Designing a minibinder for a cupin domain

The binder covers a surface made mostly of loops, flanking a hydrophobic patch on the target's β-strands. The target is a cupin type-2 domain-containing protein from Pseudomonadota, and the binder is a 70-residue chain with three helices. Every structure here is predicted, and every verdict on binding is computed from those structures rather than measured.

Target sequence: MSPEKPHYPPIRRVVTGHTKDKVAKAILDGPATNEKYPGPGTVSTLIWSTDEMPADISVGDQFEDMGARILGSPPPPNGTRFAVIDFPPGNSAVMHRTETVDYVIVLSGEIEMDMDDSTVKLKAGDVMVQRGTNHAWVNRGSERARVAFVLVDAKPLGIGHAISRGVSASEPAAPR

Starting binder: SSFDEFAKAMQPFVKALDEAGDEDADFWAAFRKFLKSYFKENPDALDGAKPNMTEAELDDLMDNLMAQFV

Backbone model:
Amino acid sequence: MSPEKPHYPPIRRVVTGHTKDKVAKAILDGPATNEKYPGPGTVSTLIWSTDEMPADISVGDQFEDMGARILGSPPPPNGTRFAVIDFPPGNSAVMHRTETVDYVIVLSGEIEMDMDDSTVKLKAGDVMVQRGTNHAWVNRGSERARVAFVLVDAKPLGIGHAISRGVSASEPAAPR
Amino acid sequence: SSFDEFAKAMQPFVKALDEAGDEDADFWAAFRKFLKSYFKENPDALDGAKPNMTEAELDDLMDNLMAQFV
């Protein structure tokens, strides 16, 4: 075990679908394993993604695990990114924006979101809709925060260069 | 060098790119160029960084780093 990679409580990931016989069931149920380590103590776990709208939910036993993609931020064009991120106390953050609508749910702990001239403080059970704002996620508390994010691709704002590229499992995303 | 120093270096890069005003600029390409230059001068800055990374190695590192941008 590397002391550099944190050992946080596992995230159970359940994905449902229909078999080719049209039977609804859990088609994946187990610990989420697609972890990225973008900074010391920070863990980003991809749960699912979509790369078209309306999303592909086709029946059948042969499907792509869209939670296993190599996926940069933001989501694929016309798609979504569902991730759970663990933020350690004192994480280093970079102010940025994505051209997305983000649904944010604090699962445990507390986290702050700095914007250009204000900060929003959130605790477990709080929810937020972020509409492409310039921000940084900073844990100024003493305990780890676990936060769920669903990023939904949005129309460009026309106010500069957001973080603009998603990556599919098969290739890097092209410039938009 | 530490991740804190890297984050400090990233901040002006992200800000400058955002302020450039070119709506069609390719962030991924710009970030790749930034990282290649940064790791040449800071070869032990991050786990998995080295001065002469292959494009594939760099893509993997970039995917990992990009996961923070939510």

Initially, the binder's first helix runs along target Ser92 to Arg97 and reaches His161. Its second helix meets target Ile163 and Arg165, and its third lies against target Lys36 to Pro38. The binder ends with Val70, set among target Ile85, Phe149 and Leu151. Each candidate makes substitutions in the baseline, the best binder so far, and is compared with it.

Candidate 1. With Glu23Asp, Phe69Met and Val70Phe, the binder is predicted to bind far more weakly. No reliable placement emerges, so only the old contacts offer clues. Binder Glu23 has no lasting contact, whereas Phe69 rests against target His96 and Ile163, and Val70 fills the hydrophobic patch. A phenyl ring may be too large to replace that valine, though its effect is not isolated.

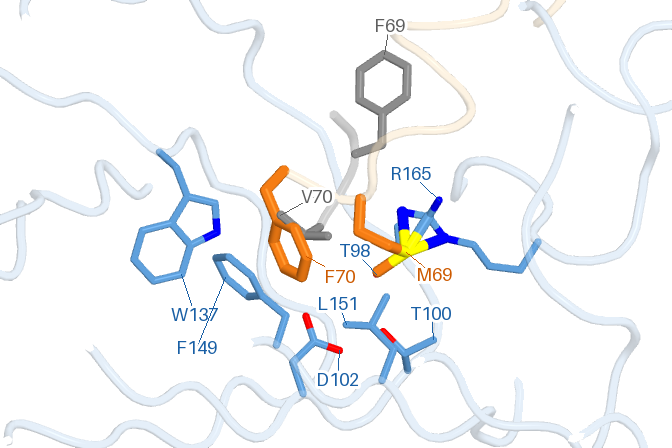
Val70Phe and Phe69Met near target Trp137, Phe149 and Leu151, with old side chains gray, new ones orange and target residues blue. The close-ups each come from a single predicted structure, whose polar contacts are dashed; the text follows the consensus of the predictions, so the two can differ.

Candidate 2. For Glu23Asp, Ala25Phe and Asn64Glu, the predicted effect is strongly negative. Again the binder's position is uncertain. In the baseline, its Ala25 backbone hydrogen-bonds to target His161, and its Asn64 to the backbone of target Tyr37. Glutamate lacks the amide's hydrogen-bond donor, which may matter, as may the added bulk at position 25.

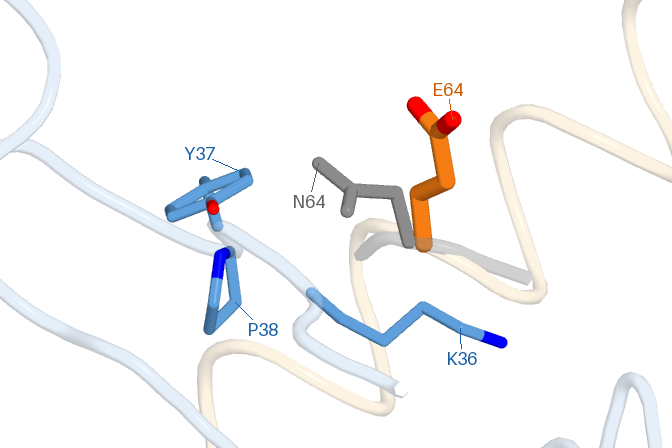
Asn64Glu, laid onto the earlier design's pose, beside target Lys36, Tyr37 and Pro38.

Candidate 3. Trp28Asp, Asp63Asn and Asn64Gln give a design predicted to bind more tightly. Where the binder's tryptophan leaned on target Arg165, Asp28 forms a salt bridge. Binder Asn63 hydrogen-bonds to the same arginine, giving up the aspartate's contacts, including a salt bridge to target Lys36. Binder Gln64 remains an amide and keeps the bond to target Tyr37. Polar partners for the arginine plausibly explain the gain, and this becomes the baseline.

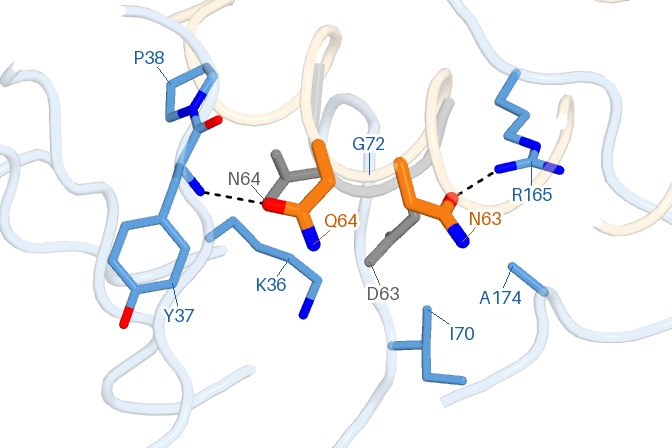
Asp63Asn and Asn64Gln with target Lys36, Tyr37, Ile70 and Arg165.

Candidate 4. The predicted effect of Phe6Leu with Leu17Tyr is positive. Binder position 6 makes no sustained contact before or after. At position 17, leucine only grazes target His161, while tyrosine settles against it, probably because its broad ring suits the flat imidazole. Binder Asp28 also gains a hydrogen bond to the target's Gly166 backbone. Both substitutions are carried forward.

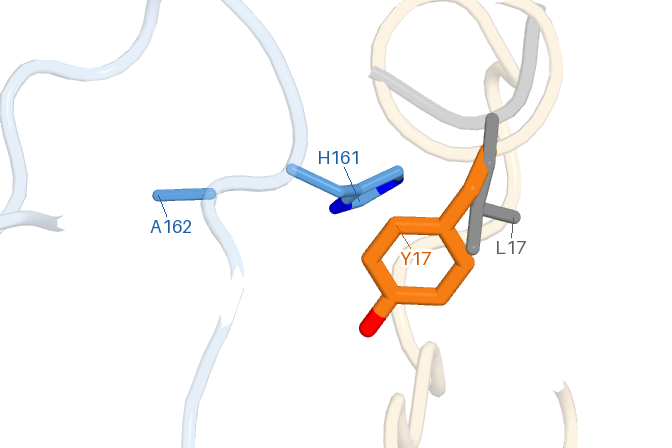
Leu17Tyr beside target His161 and Ala162.

Candidate 5. Combining Gln11Tyr, Leu61Val and Gln68Tyr is predicted to make binding much weaker. The complex cannot be modelled with confidence. Baseline Gln11 hydrogen-bonds to the backbone of target Met95, Gln68 lies against target Pro38, and Leu61 has no regular partner. Rigid rings may fit poorly where flexible amides sat.

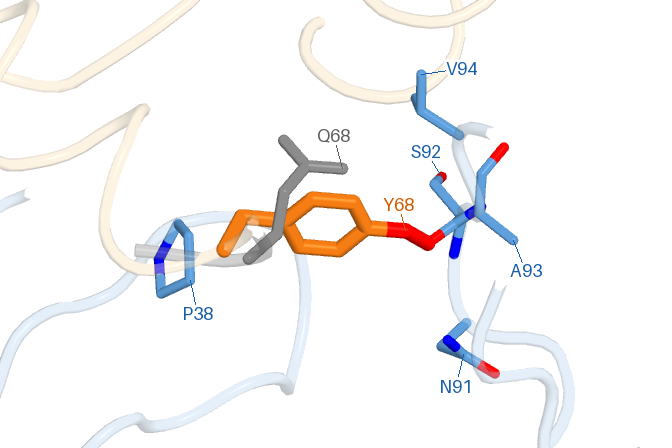
Gln68Tyr near target Pro38, Ser92 and Val94.

Candidate 6. A binder carrying Tyr17His, Asp18Glu and Asp47Pro is predicted to bind more weakly. Its His17 still meets target His161, and Pro47 just brushes target Met1. Binder Glu18 keeps the backbone-to-backbone bond with His161 but loses the side-chain bond and the salt bridge to target Arg97. The charge is unchanged, so the extra length seems to misplace the carboxylate.

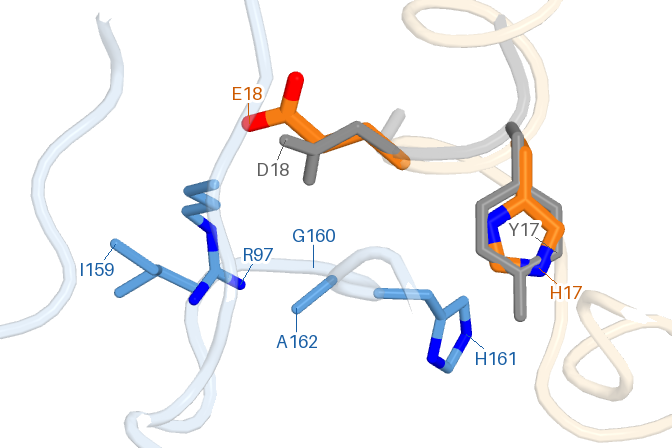
Asp18Glu and Tyr17His with target Arg97 and His161.

Candidate 7. Ala25Glu, Asp47Tyr, Met62Trp and Phe69Met have a large negative predicted effect. The binder shifts, and its Asp18 loses target Arg97. Binder Glu25 abandons target His161, while Met69 loses the phenyl ring's contact with target Ile163. Binder Tyr47 finds target Lys5 and Tyr37, and Trp62 skims target Val167, but these peripheral contacts apparently cannot compensate.

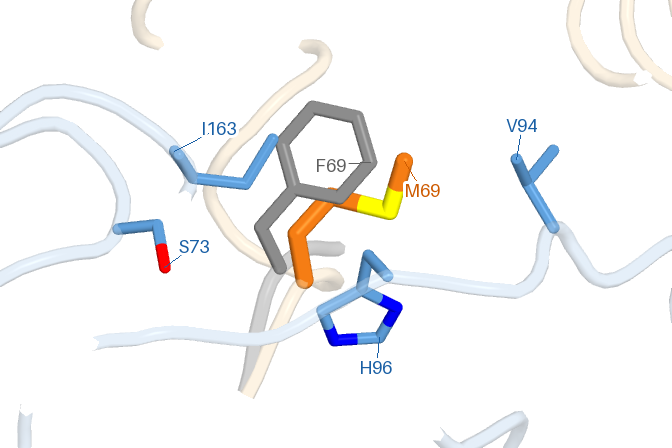
Phe69Met among target Ser73, Val94, His96 and Ile163.

Candidate 8. Met10Ile and Leu46Trp leave predicted binding about the same. Binder Ile10 covers target Val94 as methionine did, suggesting that either hydrophobic side chain serves. The new Trp46 makes only glancing contact with target Tyr37. The baseline stays.

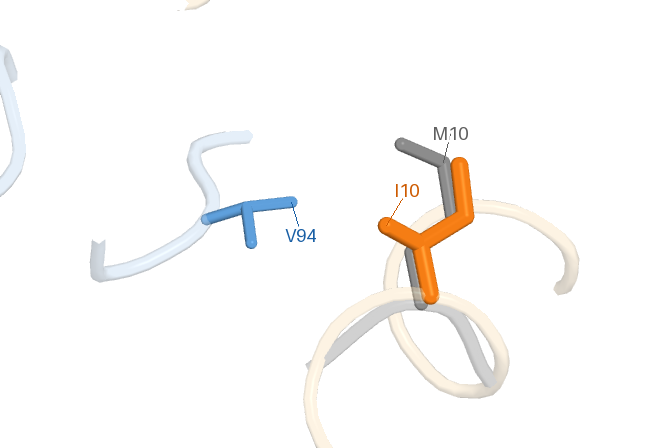
Met10Ile next to target Val94.

Candidate 9. After Asp18Gln, Ala67Leu and Gln68Trp, the design is predicted to bind more weakly. Neutral binder Gln18 hydrogen-bonds to target Asn134 and the Arg97 backbone but cannot form the salt bridge. Binder Leu67 extends to target Gly72, and Trp68 spreads over target Ser92 to Val94, while binder Val70 loses target Leu151. The added surface seems not to repay these losses.

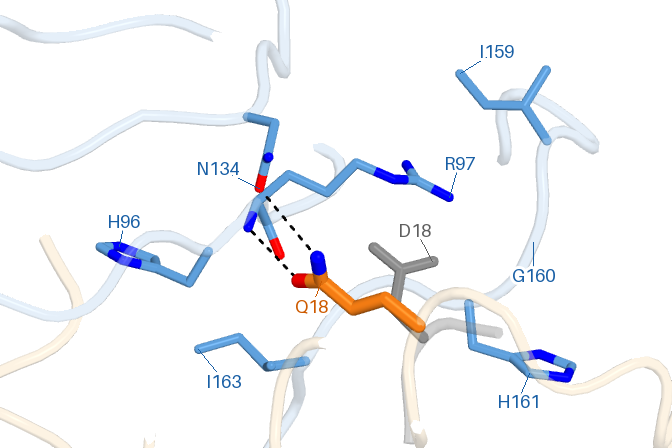
Asp18Gln with target His96, Arg97, Asn134 and His161.

Candidate 10. For Ala25Ser, Phe27Met, Met66Leu and Gln68Glu, the prediction is much weaker binding. No dependable arrangement is found. In the baseline, these binder positions touch target His161, Ile163, Arg165 and Pro38, respectively. Modest changes may add up when each disturbs a contact, but the cause is unresolved.

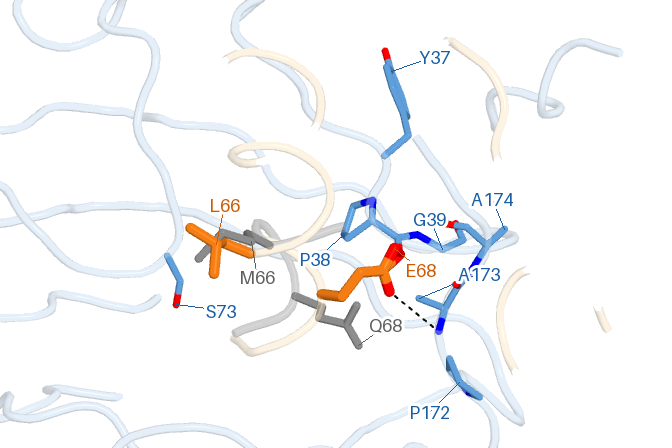
Gln68Glu and Met66Leu near target Pro38, Ser73 and Ala173.

Candidate 11. With Gln11Asn, Leu46Phe, Lys50Tyr and Pro51Ala, the binder is predicted to bind more tightly. Its shorter Asn11 keeps the bond to the target's Met95 backbone and adds one to that of Ala93. Binder Phe46 and Tyr50, at previously idle positions, close against target Met1, a flexible hydrophobic partner that suits aromatic rings. Binder Ala51 stays clear of the target. Either new interaction could account for the gain, and all four substitutions join the baseline.

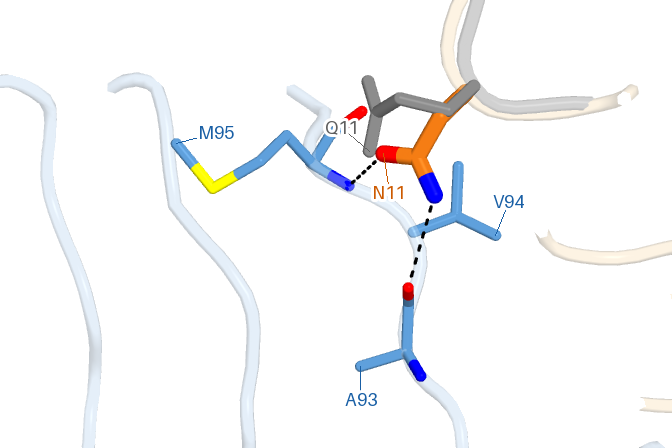
Gln11Asn alongside target Ala93, Val94 and Met95.

Candidate 12. The predicted effect of Gln64Trp and Met66His is sharply negative. Binder Trp64 still contacts target Lys36 but loses the amide's bond to the Tyr37 backbone. Binder His66 stays against target Arg165 and gains a bond to the Ser73 backbone, while binder Val70 parts from target Leu151. The larger ring may unsettle the end of the chain.

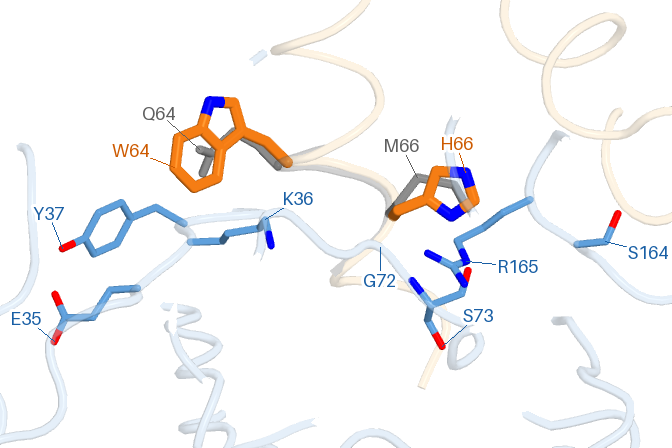
Gln64Trp and Met66His with target Lys36, Tyr37, Ser73 and Arg165.

Candidate 13. Glu19Phe, Phe46Leu and Gln68Val yield a design predicted to bind more weakly. Binder Phe19 loses glutamate's faint contact with target His161, and Val68 still meets target Pro38. Restoring leucine at binder position 46 leaves little contact with target Met1, which binder Leu65 also loses. This supports a role for the aromatic ring without isolating it.

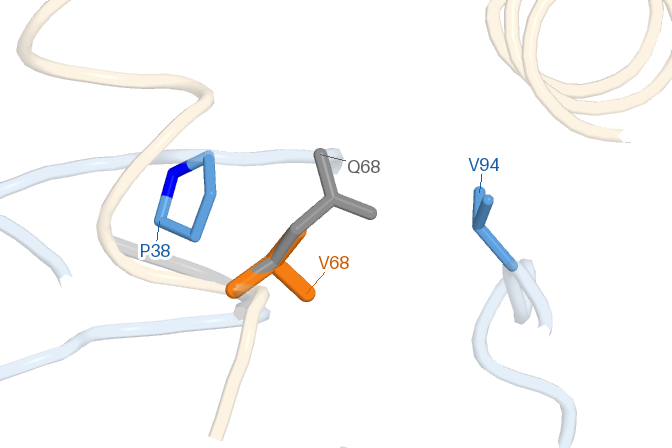
Gln68Val near target Pro38 and Val94.

Candidate 14. For Ala7Glu, Gln64Ile and Phe69Tyr, the predicted effect is negative. Binder Glu7 bonds to target Ser92 and Ala93, but binder Phe3 and Asp4 lose Ser92, so this looks like an exchange. Binder Tyr69 preserves the phenylalanine's contacts. Binder Ile64 moves from target Lys36 to Pro38 and cannot make the side-chain bond to Tyr37, a plausible cost.

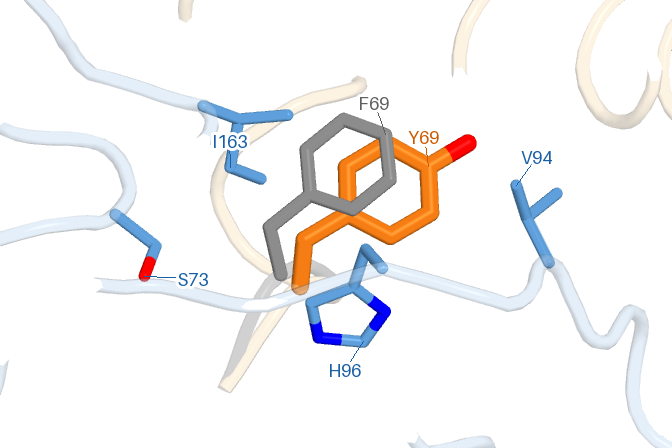
Phe69Tyr among target Ser73, Val94, His96 and Ile163.

Candidate 15. A design with Phe3Met, Leu6Tyr and Ala67Gln is predicted to bind far more weakly. Its placement is unreliable. Baseline Phe3 spans target Met1, Pro38 to Pro40 and Ser92, Leu6 grazes Met1, and Ala67 nestles against target Lys36 and Pro38. Losing the broad ring or enlarging the smaller residues could be responsible.

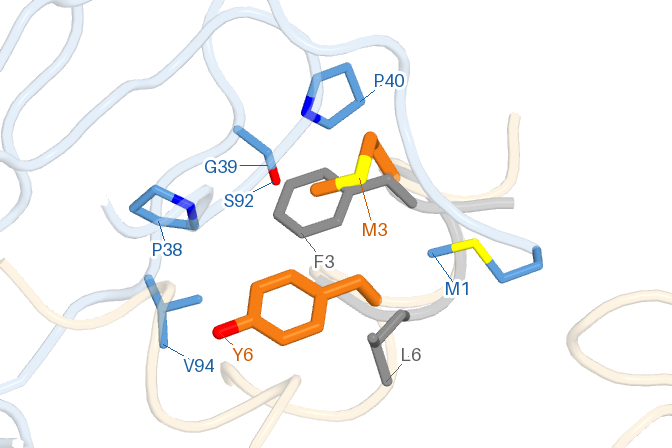
Phe3Met and Leu6Tyr near target Met1, Pro38, Pro40 and Ser92.

The best design overall is candidate 11, which also carries the substitutions of candidates 3 and 4. It has a confidently modelled interface and is predicted to bind far more tightly than the starting binder.

Final binder: SSFDELAKAMNPFVKAYDEAGDEDADFDAAFRKFLKSYFKENPDAFDGAYANMTEAELDDLMNQLMAQFV

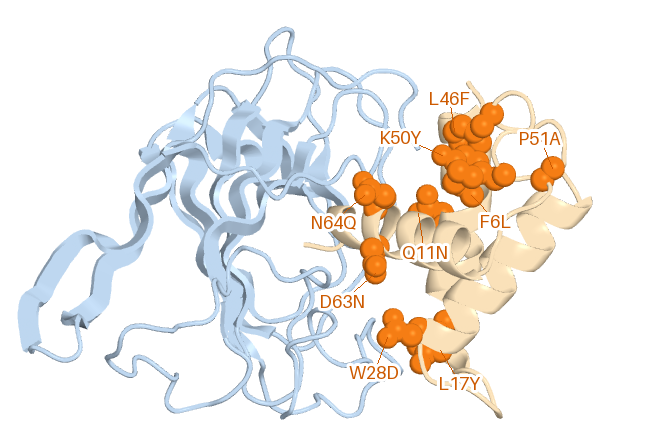
The final complex, with the target pale blue, the binder pale orange and side chains that differ from the start as orange spheres.

Because substitutions come in groups, the preferences of single positions remain inferences. The predictions favor short acids at binder positions 18 and 28, facing target Arg97 and Arg165, with Asn63 also engaging Arg165. They favor amides at binder positions 11 and 64, which bond to the target's backbone at Ala93, Met95 and Tyr37.

The favored nonpolar contacts place binder Val70 in the strand patch, Phe69 and Phe27 against target Ile163, and methionine or isoleucine at position 10 over target Val94. Aromatic rings suit binder position 3 at target Pro38 to Pro40, position 17 at target His161, and positions 46 and 50 at target Met1.

The predictions argue against lengthening or neutralizing binder Asp18, removing the amide at 64, and enlarging Ala25, Ala67 or Val70. Every candidate replacing binder Gln68 also fares worse. Extra contacts appear to be a poor trade when they displace a salt bridge or a well-placed hydrogen bond.